# Fitting a nanobody to a salmonid S100 protein

This site on protein S100 from Salmoninae poses a problem of mixed chemistry. Its helices display leucine, methionine and alanine beside charged side chains and a glycine-rich loop, so a binder must cover oily surface without stranding polar groups. Every structure and binding change described here is a computed prediction, not a measurement.

Target sequence: MAQPTPLEASLGALIMTFHKHAGSGDAKTLNKKELTNLIKAELPNIAGKGGPKVDDLMTMLDQDADGSVDFKEYITLIGSLAYACNCALVKSM

Starting nanobody: QVQLVESGGGSVQPGGSLRLSCVVSGYTIVIIKPGWFRQVPGKGLEWVSGIWVINGAAYYADSVKGRFTISQDNAKNTVYLQMNSLKPEDTAMYYCAALAFDTDDFYLGSYWGKGTQVTVSS

Predicted complex (target, then binder):
């Protein structure tokens, strides 16, 4: 039986991280508190510097005004962060 | 530091058009999701429109859908809001805002401009 590759494991980790924090309601969305907790717990190095507070993150992401972020929006944010991190890496090479 | 500077506000008659611009400047930033908010005096802040830089997906509040168009230029550090068929209800202070990543500080944050006034009246 084949082990998952590092990339396959990373996809699993992304999915599991979302569901670890999506505990209220139907477990398909993150409310403001859950998203804030996810960012602080899972991305502390990104959220720990000075500047605008992480609490404004929900204001920027919530486009349907229901106070929640679904899995598609979560993945779009993660992809955007990965892209931004890659930009930083390439500049330092 | 990241700075957002809006321009293009002004007064127009109902049915008119305005184009707002937002220049995002700052040392070593990657803009993730720029957008527009507005505030009528005495009321809360209302989200108007946003666009994901990574894929160009644009979103609009129901109150402006079909009349407003958000876009970004080739430099990806300027965001526009084309406002057509303006109504008196669109009168507000319009703020540019962005979710952005600072590559030097390795930090995700949200950044706001000081706003530009739009007034729609006879």
């Amino acid at each position: 039986m084949a082990q998952p590759t590092p990339l396959e494991a990373s996809l699993g980790a992304l999915i599991m991280t979302f569901h670890k924090h999506a505990g209220s309601g139907d477990a398909k969305t993150l409310n403001k508190k859950e998203l804030t907790n996810l960012i602080k717990a899972e991305l502390p190095n990104i959220a720990g510097k000075g500047g605008p507070k992480v609490d404004d993150l929900m204001t920027m992401l919530d486009q349907d005004a229901d106070g929640s972020v679904d899995f598609k929006e979560y993945i779009t944010l993660i992809g955007s962060l990965a892209y931004a991190c890659n930009c930083a890496l390439v500049k330092s090479m | 530091q990241v700075q957002l500077v809006e321009s293009g506000g002004g007064s127009v008659q109902p049915g008119g058009s305005l184009r707002l611009s937002c220049v995002v400047s700052g040392y070593t930033i990657v803009i993730i999701k720029p957008g527009w908010f507005r505030q009528v005096p005495g009321k809360g802040l209302e989200w108007v429109s946003g666009i994901w830089v990574i894929n160009g997906a644009a979103y609009y509040a129901d109150s402006v859908k079909g009349r407003f168009t958000i876009s970004q230029d080739n430099a990806k550090n300027t965001v526009y809001l084309q406002m057509n068929s303006l109504k008196p209800e669109d009168t507000a202070m319009y703020y540019c805002a962005a979710l952005a990543f600072d590559t030097d500080d390795f930090y995700l944050g949200s950044y706001w401009g000081k706003g530009t006034q739009v007034t729609v009246s006879s």

Each round mutates the parent, the best nanobody so far. Mutated residues are always the binder's, and the residues they touch are the target's. Numbering runs sequentially along each chain, with no antibody scheme.

## Round 1

L99->P, Y107->F, L108->D and Y111->F all fall in CDR3. In the parent, L99 rests on target L57 and M60, Y107 lies against K49 and G51, and Y111 grazes M60. L108 contacts L81 and forms a backbone-to-backbone hydrogen bond with I46.

The predicted effect is to reduce binding sharply, so the parent stays. The variant cannot be placed reliably. Proline may distort the loop, and aspartate suits a leucine neighbour poorly, but neither is tested alone.

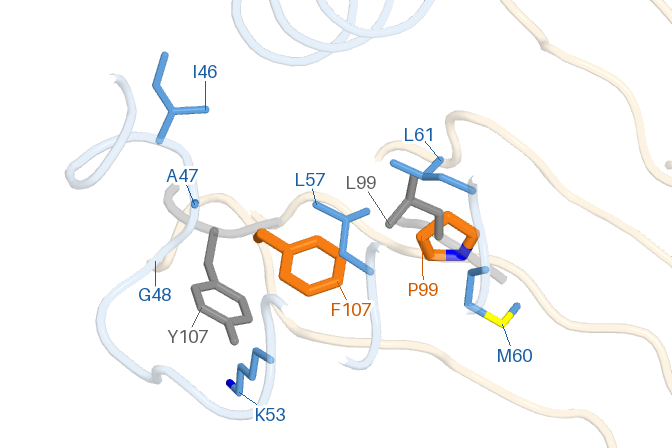
Y107->F and L99->P near target I46, L57 and M60, with old side chains gray, new ones orange and target residues blue. The close-ups each come from a single predicted structure, whose polar contacts are dashed; the description keeps to bonds found in a majority of the models.

## Round 2

G109->A adds a methyl group where CDR3 brushes target P52.

If tested, it should come out level with the parent, and it is not kept. Alanine finds no lasting partner, which may be why it adds nothing.

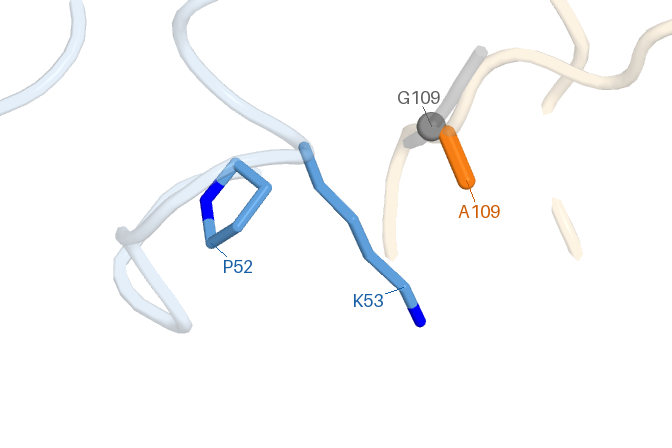
G109->A near target P52 and K53.

## Round 3

V30->L enlarges a CDR1 residue that sits against target Y83, A84 and C87.

Following this mutation, the target is expected to be bound about as well as by the parent, which stays. Leucine keeps A84 and C87 but leaves Y83. Elsewhere, contacts gained with target D56 may offset losses at M60 and I46.

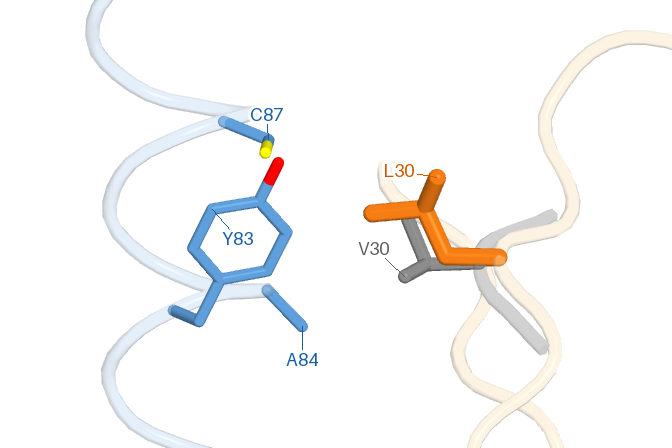
V30->L beside target Y83, A84 and C87.

## Round 4

A57->G in CDR2 joins F106->Y and S110->A in CDR3. A57 has no stable contact, F106 touches target I46 and C85, and S110 hydrogen-bonds to D56 while leaning on M60.

The modelled complex is about as tight as the parent's, so nothing is carried forward. Y106 retains only C85, and A110 touches D56 and M60 without the hydrogen bond. That bond seems dispensable, unless the other mutations compensate.

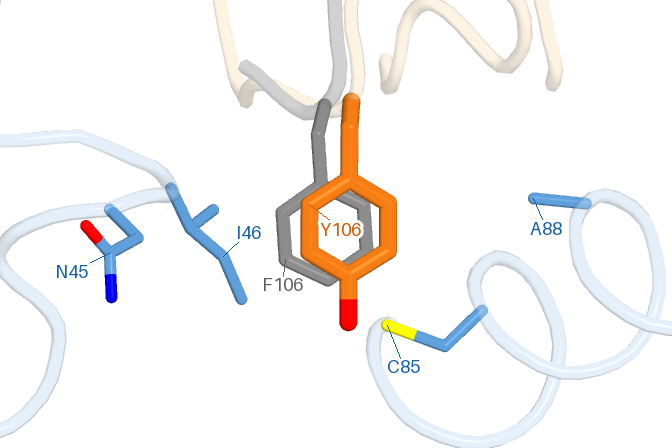
F106->Y near target I46, C85 and A88.

## Round 5

K33->W replaces a CDR1 lysine that hydrogen-bonds to the backbone of target M60 and touches Q63.

The variant is predicted to lose affinity and is dropped. Tryptophan keeps these interactions and adds packing against M60, so the contacts do not explain the loss. A positive charge may be preferable near the target's acidic residues.

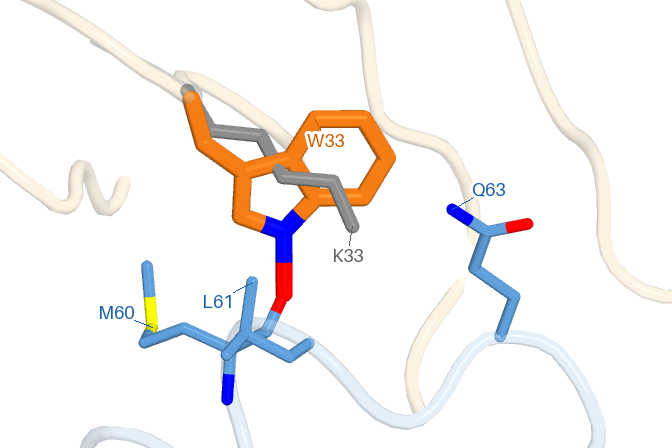
K33->W beside target M60, L61 and Q63.

## Round 6

T28->W, W52->M, Y107->M and L108->I span all three CDRs. T28 skims target K91, while W52 covers L61, T76 and L77. Y107 meets K49 and G51, and L108 holds I46 and L81.

Together they cut predicted binding severely, and the parent stands. No trustworthy pose emerges. Methionine may not replace tryptophan's broad face, and isoleucine's branching could strain the backbone bond at 108, but the causes cannot be separated.

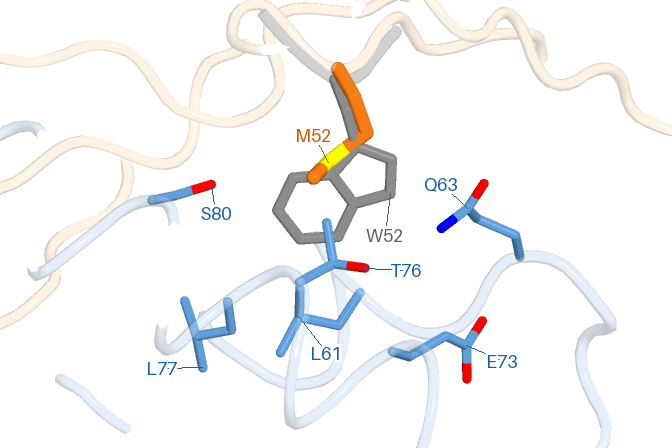
W52->M, laid onto the parent's pose, near target L61, T76 and L77.

## Round 7

W52->Q, L99->Y, Y107->L and L108->E come next. W52 and the two leucines cover target L57, M60, L61, L77 and L81, while Y107 faces the K49 loop.

If tested, this variant should fall far behind the parent, and it is discarded. Its placement is uncertain. Polar glutamine and charged glutamate are plausibly poor matches for such oily surface, since burying them means stripping away water.

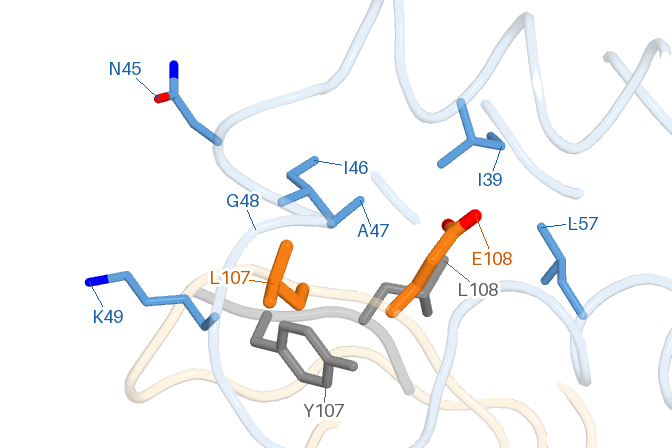
L108->E and Y107->L, laid onto the parent's pose, near target I46, K49 and L57.

## Round 8

Y107->S alone removes the ring lying against target K49 and G51.

The target is predicted to be held about as well as before, and the parent stays. Serine still reaches K49. The ring appears optional, which points suspicion at the other positions in rounds 1, 6 and 7.

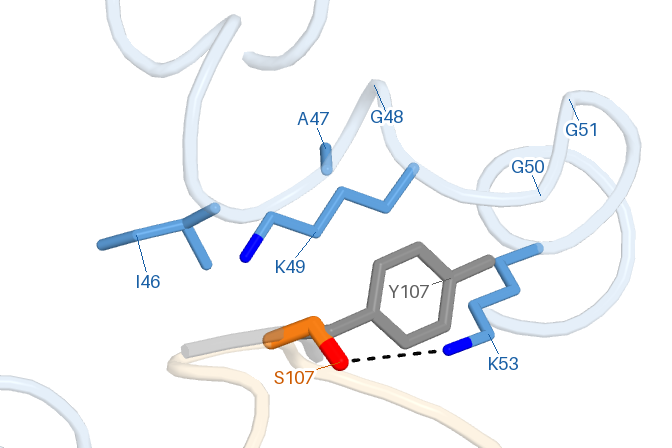
Y107->S beside target K49, G50 and G51.

## Round 9

L99->A, F101->W, D105->V and Y107->T reshape CDR3. L99 contacts target L57 and M60, F101 nestles among I46, A84 and C85, D105 has no regular partner, and Y107 meets K49 and G51.

The computed complex is looser than the parent's, so the set is dropped. W101 adds L81, T107 moves to I46, and binder K33 gains a hydrogen bond to the L61 backbone. However, A99 scarcely reaches L57, M60 and L61, and that gap may outweigh the gains.

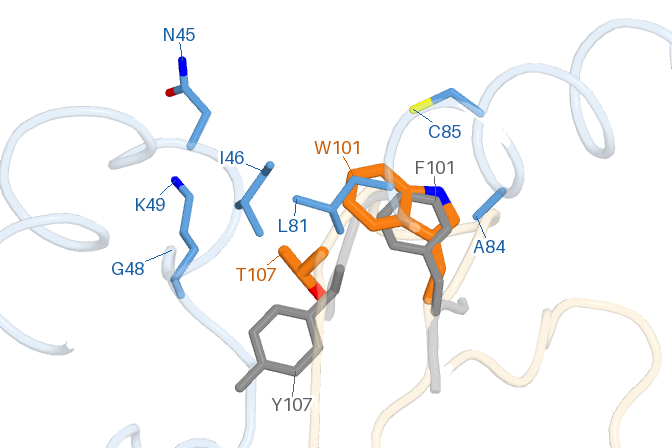
F101->W and Y107->T near target I46, L81, A84 and C85.

## Round 10

I54->A in CDR2 accompanies T103->I, Y107->S and G109->S in CDR3. I54 touches target G79, T103 touches A88, Y107 meets K49 and G51, and G109 brushes P52.

The variant is expected to lose affinity and is not kept. I103 retains A88, but A54 only grazes S80, S107 only grazes I46, and S109 has no lasting contact. Since Y107->S alone is neutral, the other mutations probably contribute, perhaps through lost packing at 54.

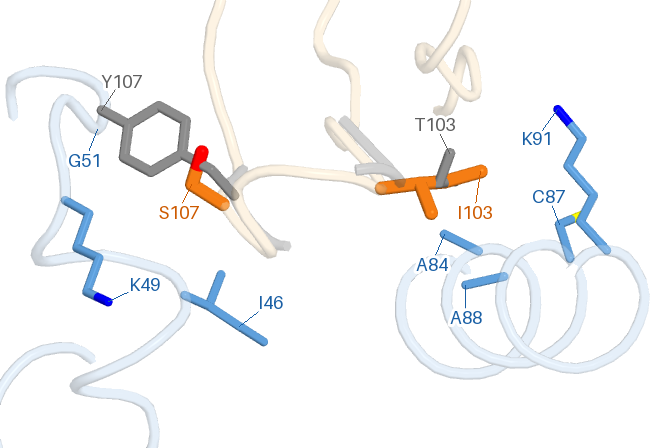
Y107->S and T103->I near target I46, K49, A88 and K91.

## Round 11

V30->M, Y59->T, F106->L and Y107->H involve every CDR. V30 sits on target Y83, A84 and C87, Y59 on Q63, F106 on I46 and C85, and Y107 on K49 and G51.

Their predicted effect is to boost binding, and this variant becomes the parent. M30 keeps valine's partners, while L106 makes only glancing contact. Binder T59 hydrogen-bonds to Q63, and H107 bonds to the I46 backbone and touches G50. Framework W112 gains a hydrogen bond to target D56, although some packing on M60 and I46 is lost. Better polar pairing may explain the gain, but no single mutation can claim it.

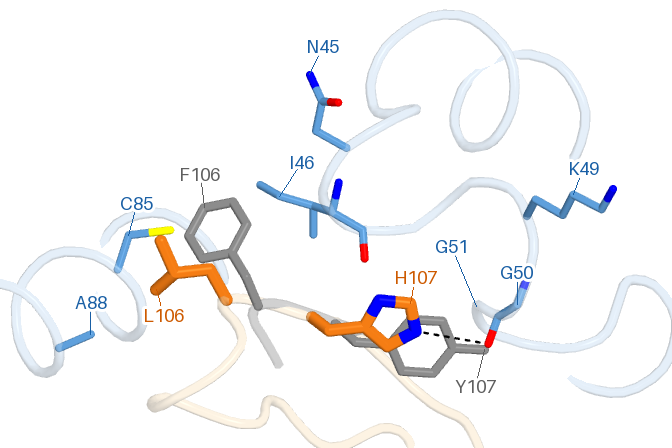
Y107->H and F106->L near target N45, I46, G50 and A88.

## Round 12

N55->S in CDR2 comes with L106->F and Y111->F in CDR3. All three residues touch lightly: N55 at target T76, L106 at N45, I46 and A88, and Y111 at M60.

In a test, the variant should trail the parent, which stays. F106 regains C85 and F111 still skims M60, but S55 loses touch and binder W112 loses its bond to D56. These losses may count for more than the restored ring.

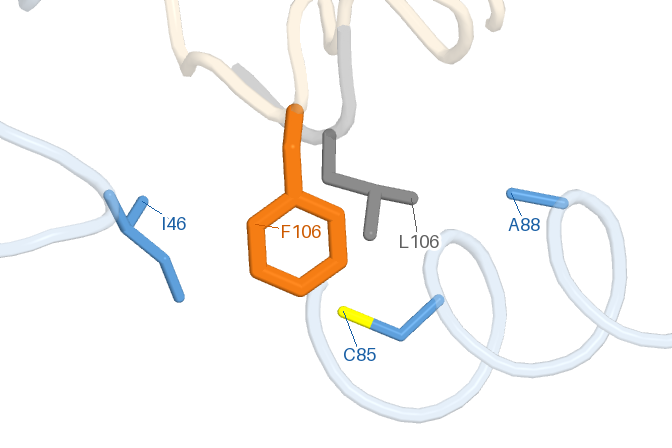
L106->F near target I46, C85 and A88.

## Round 13

G35->K puts a long, charged side chain at a CDR1 position with no stable target contact.

Following it, the target is predicted to be bound far worse, and the parent stays. K35 hydrogen-bonds to the backbone of target T59 and presses on M60. Binder A97 also gains M60, but binder F37 and S110 lose it. Lysine may be crowding its neighbours in this setting.

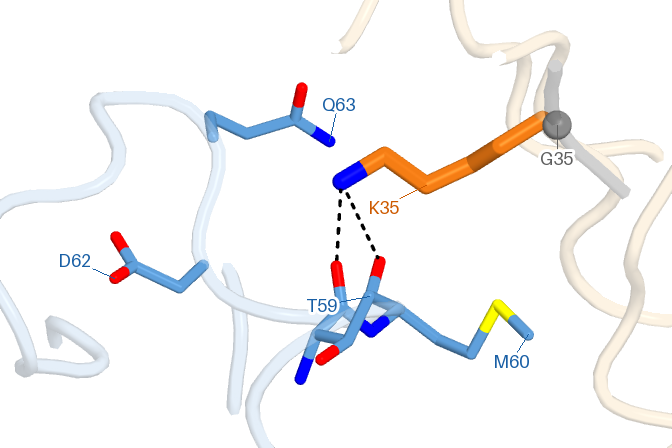
G35->K beside target T59, M60 and D62.

## Round 14

I31->F introduces a ring at another CDR1 position lacking a lasting target partner.

The modelled complex is tighter, and the variant becomes the parent. F31 has no steady contact either, so contacts offer no explanation. It might help shape the loop.

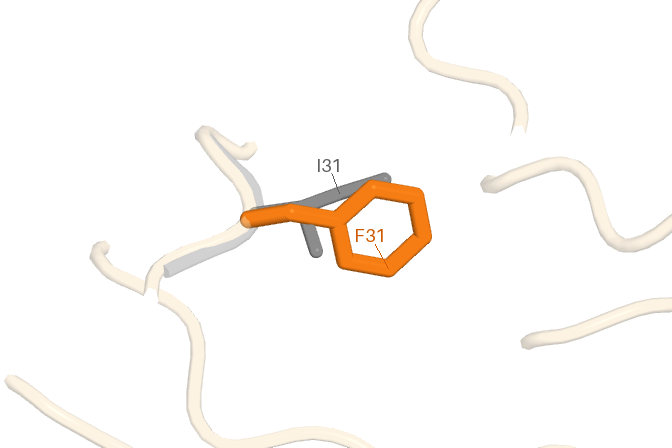
I31->F, with no target residue close enough to draw.

## Round 15

G35->K is now tried on the parent carrying F31, where glycine still has no regular partner.

The variant is predicted to lose a great deal of affinity and is dropped. The pose shifts: K35 touches target Q63, binder Y27 engages S80 and Y83, and binder M30 leaves Y83, A84 and C87. Making room for lysine seems to unseat CDR1.

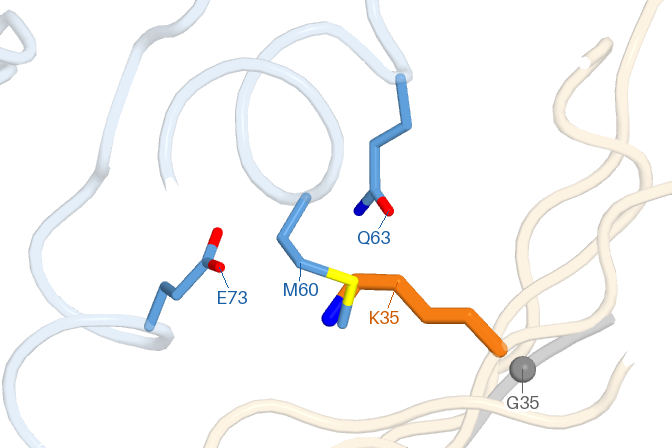
G35->K near target M60, Q63 and E73, with the parent laid onto the new pose.

## Round 16

G35->K is combined with V53->I and A57->I in CDR2. None of the old residues contacts the target steadily.

The computed effect is to reduce binding, so the parent stays. K35 bonds to the backbone of target T59 and rests on M60, while binder L99 gains P52. Neither isoleucine engages the target, so they may soften lysine's penalty indirectly.

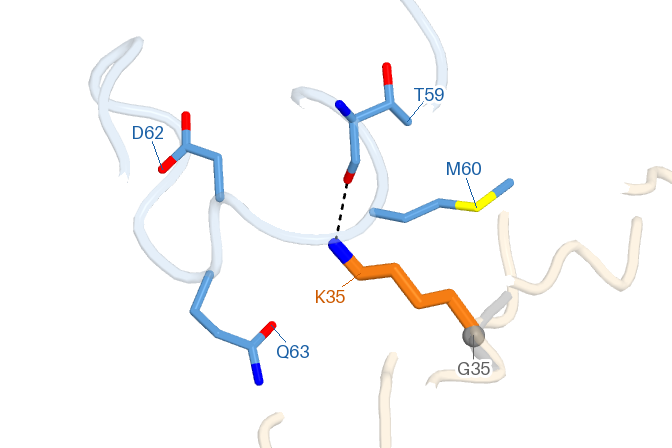
G35->K near target T59, M60 and Q63.

## Round 17

P34->N in CDR1 joins G35->K and V53->I. Again, none of the old residues has a stable target partner.

If tested, this variant should come out ahead of the parent, and all three mutations are kept. N34 grazes target M60, I53 stays uninvolved, and K35 repeats its round 16 contacts. Binder W52 gains a hydrogen bond to E73, K33 adds packing on M60 and L99 reaches P52, while binder S110 and W112 leave M60.

Replacing rigid proline may let the loop accommodate lysine. This variant also lacks round 16's A57->I, however, so the effect of P34->N is not isolated.

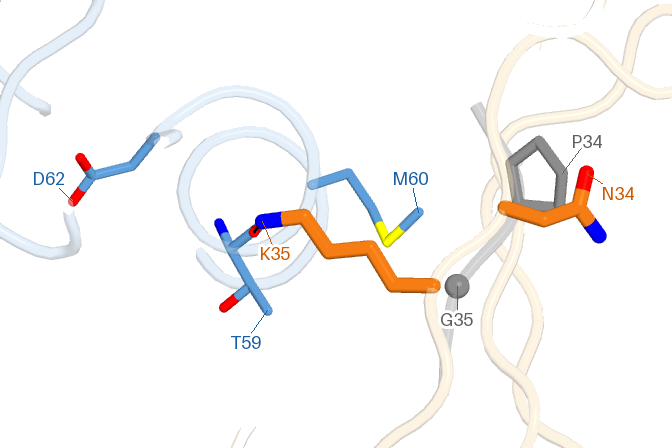
G35->K and P34->N beside target T59, M60 and D62.

## The resulting design

The round 17 variant is the best overall, with a confidently modelled interface and far better predicted binding than the start. It carries V30->M, I31->F, P34->N, G35->K, V53->I, Y59->T, F106->L and Y107->H.

Final sequence: QVQLVESGGGSVQPGGSLRLSCVVSGYTIMFIKNKWFRQVPGKGLEWVSGIWIINGAATYADSVKGRFTISQDNAKNTVYLQMNSLKPEDTAMYYCAALAFDTDDLHLGSYWGKGTQVTVSS

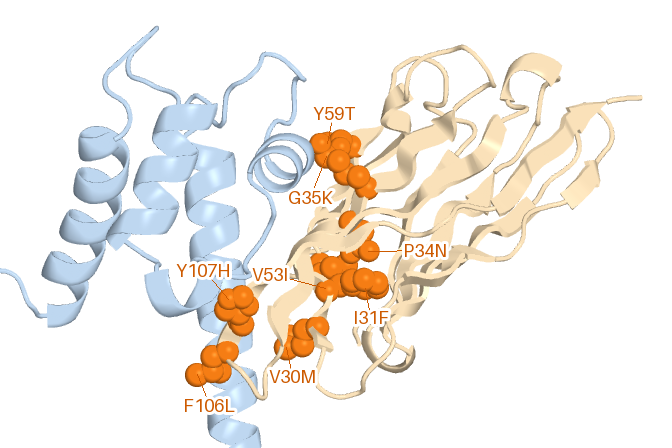
The final complex, with the target pale blue, the binder pale orange and side chains that differ from the start as orange spheres.

## What this target wants

The predictions favor large hydrophobic side chains over the helices: binder W52 on target L61, T76 and L77, L99 on L57 and M60, F101 on L81, A84 and C85, and L108 on L81, with its backbone bonded to I46. Binder position 30 accepts valine, leucine or methionine against A84 and C87.

Around this core, they favor polar partners. In the final model, binder K33 pairs with target E73, and binder D104 with target K91. Binder K35 and H107 hydrogen-bond to the target backbone, and S110 and W112 to target D56. Positions 107 and 110 tolerate some smaller residues, and phenylalanine is preferred to isoleucine at 31 despite having no steady contact.

The predictions disfavor tryptophan at 33 and every combination tried that replaces W52, L99 or L108. They also disfavor lysine at 35 while proline remains at 34, and favor it only in the design that also carries N34 and I53.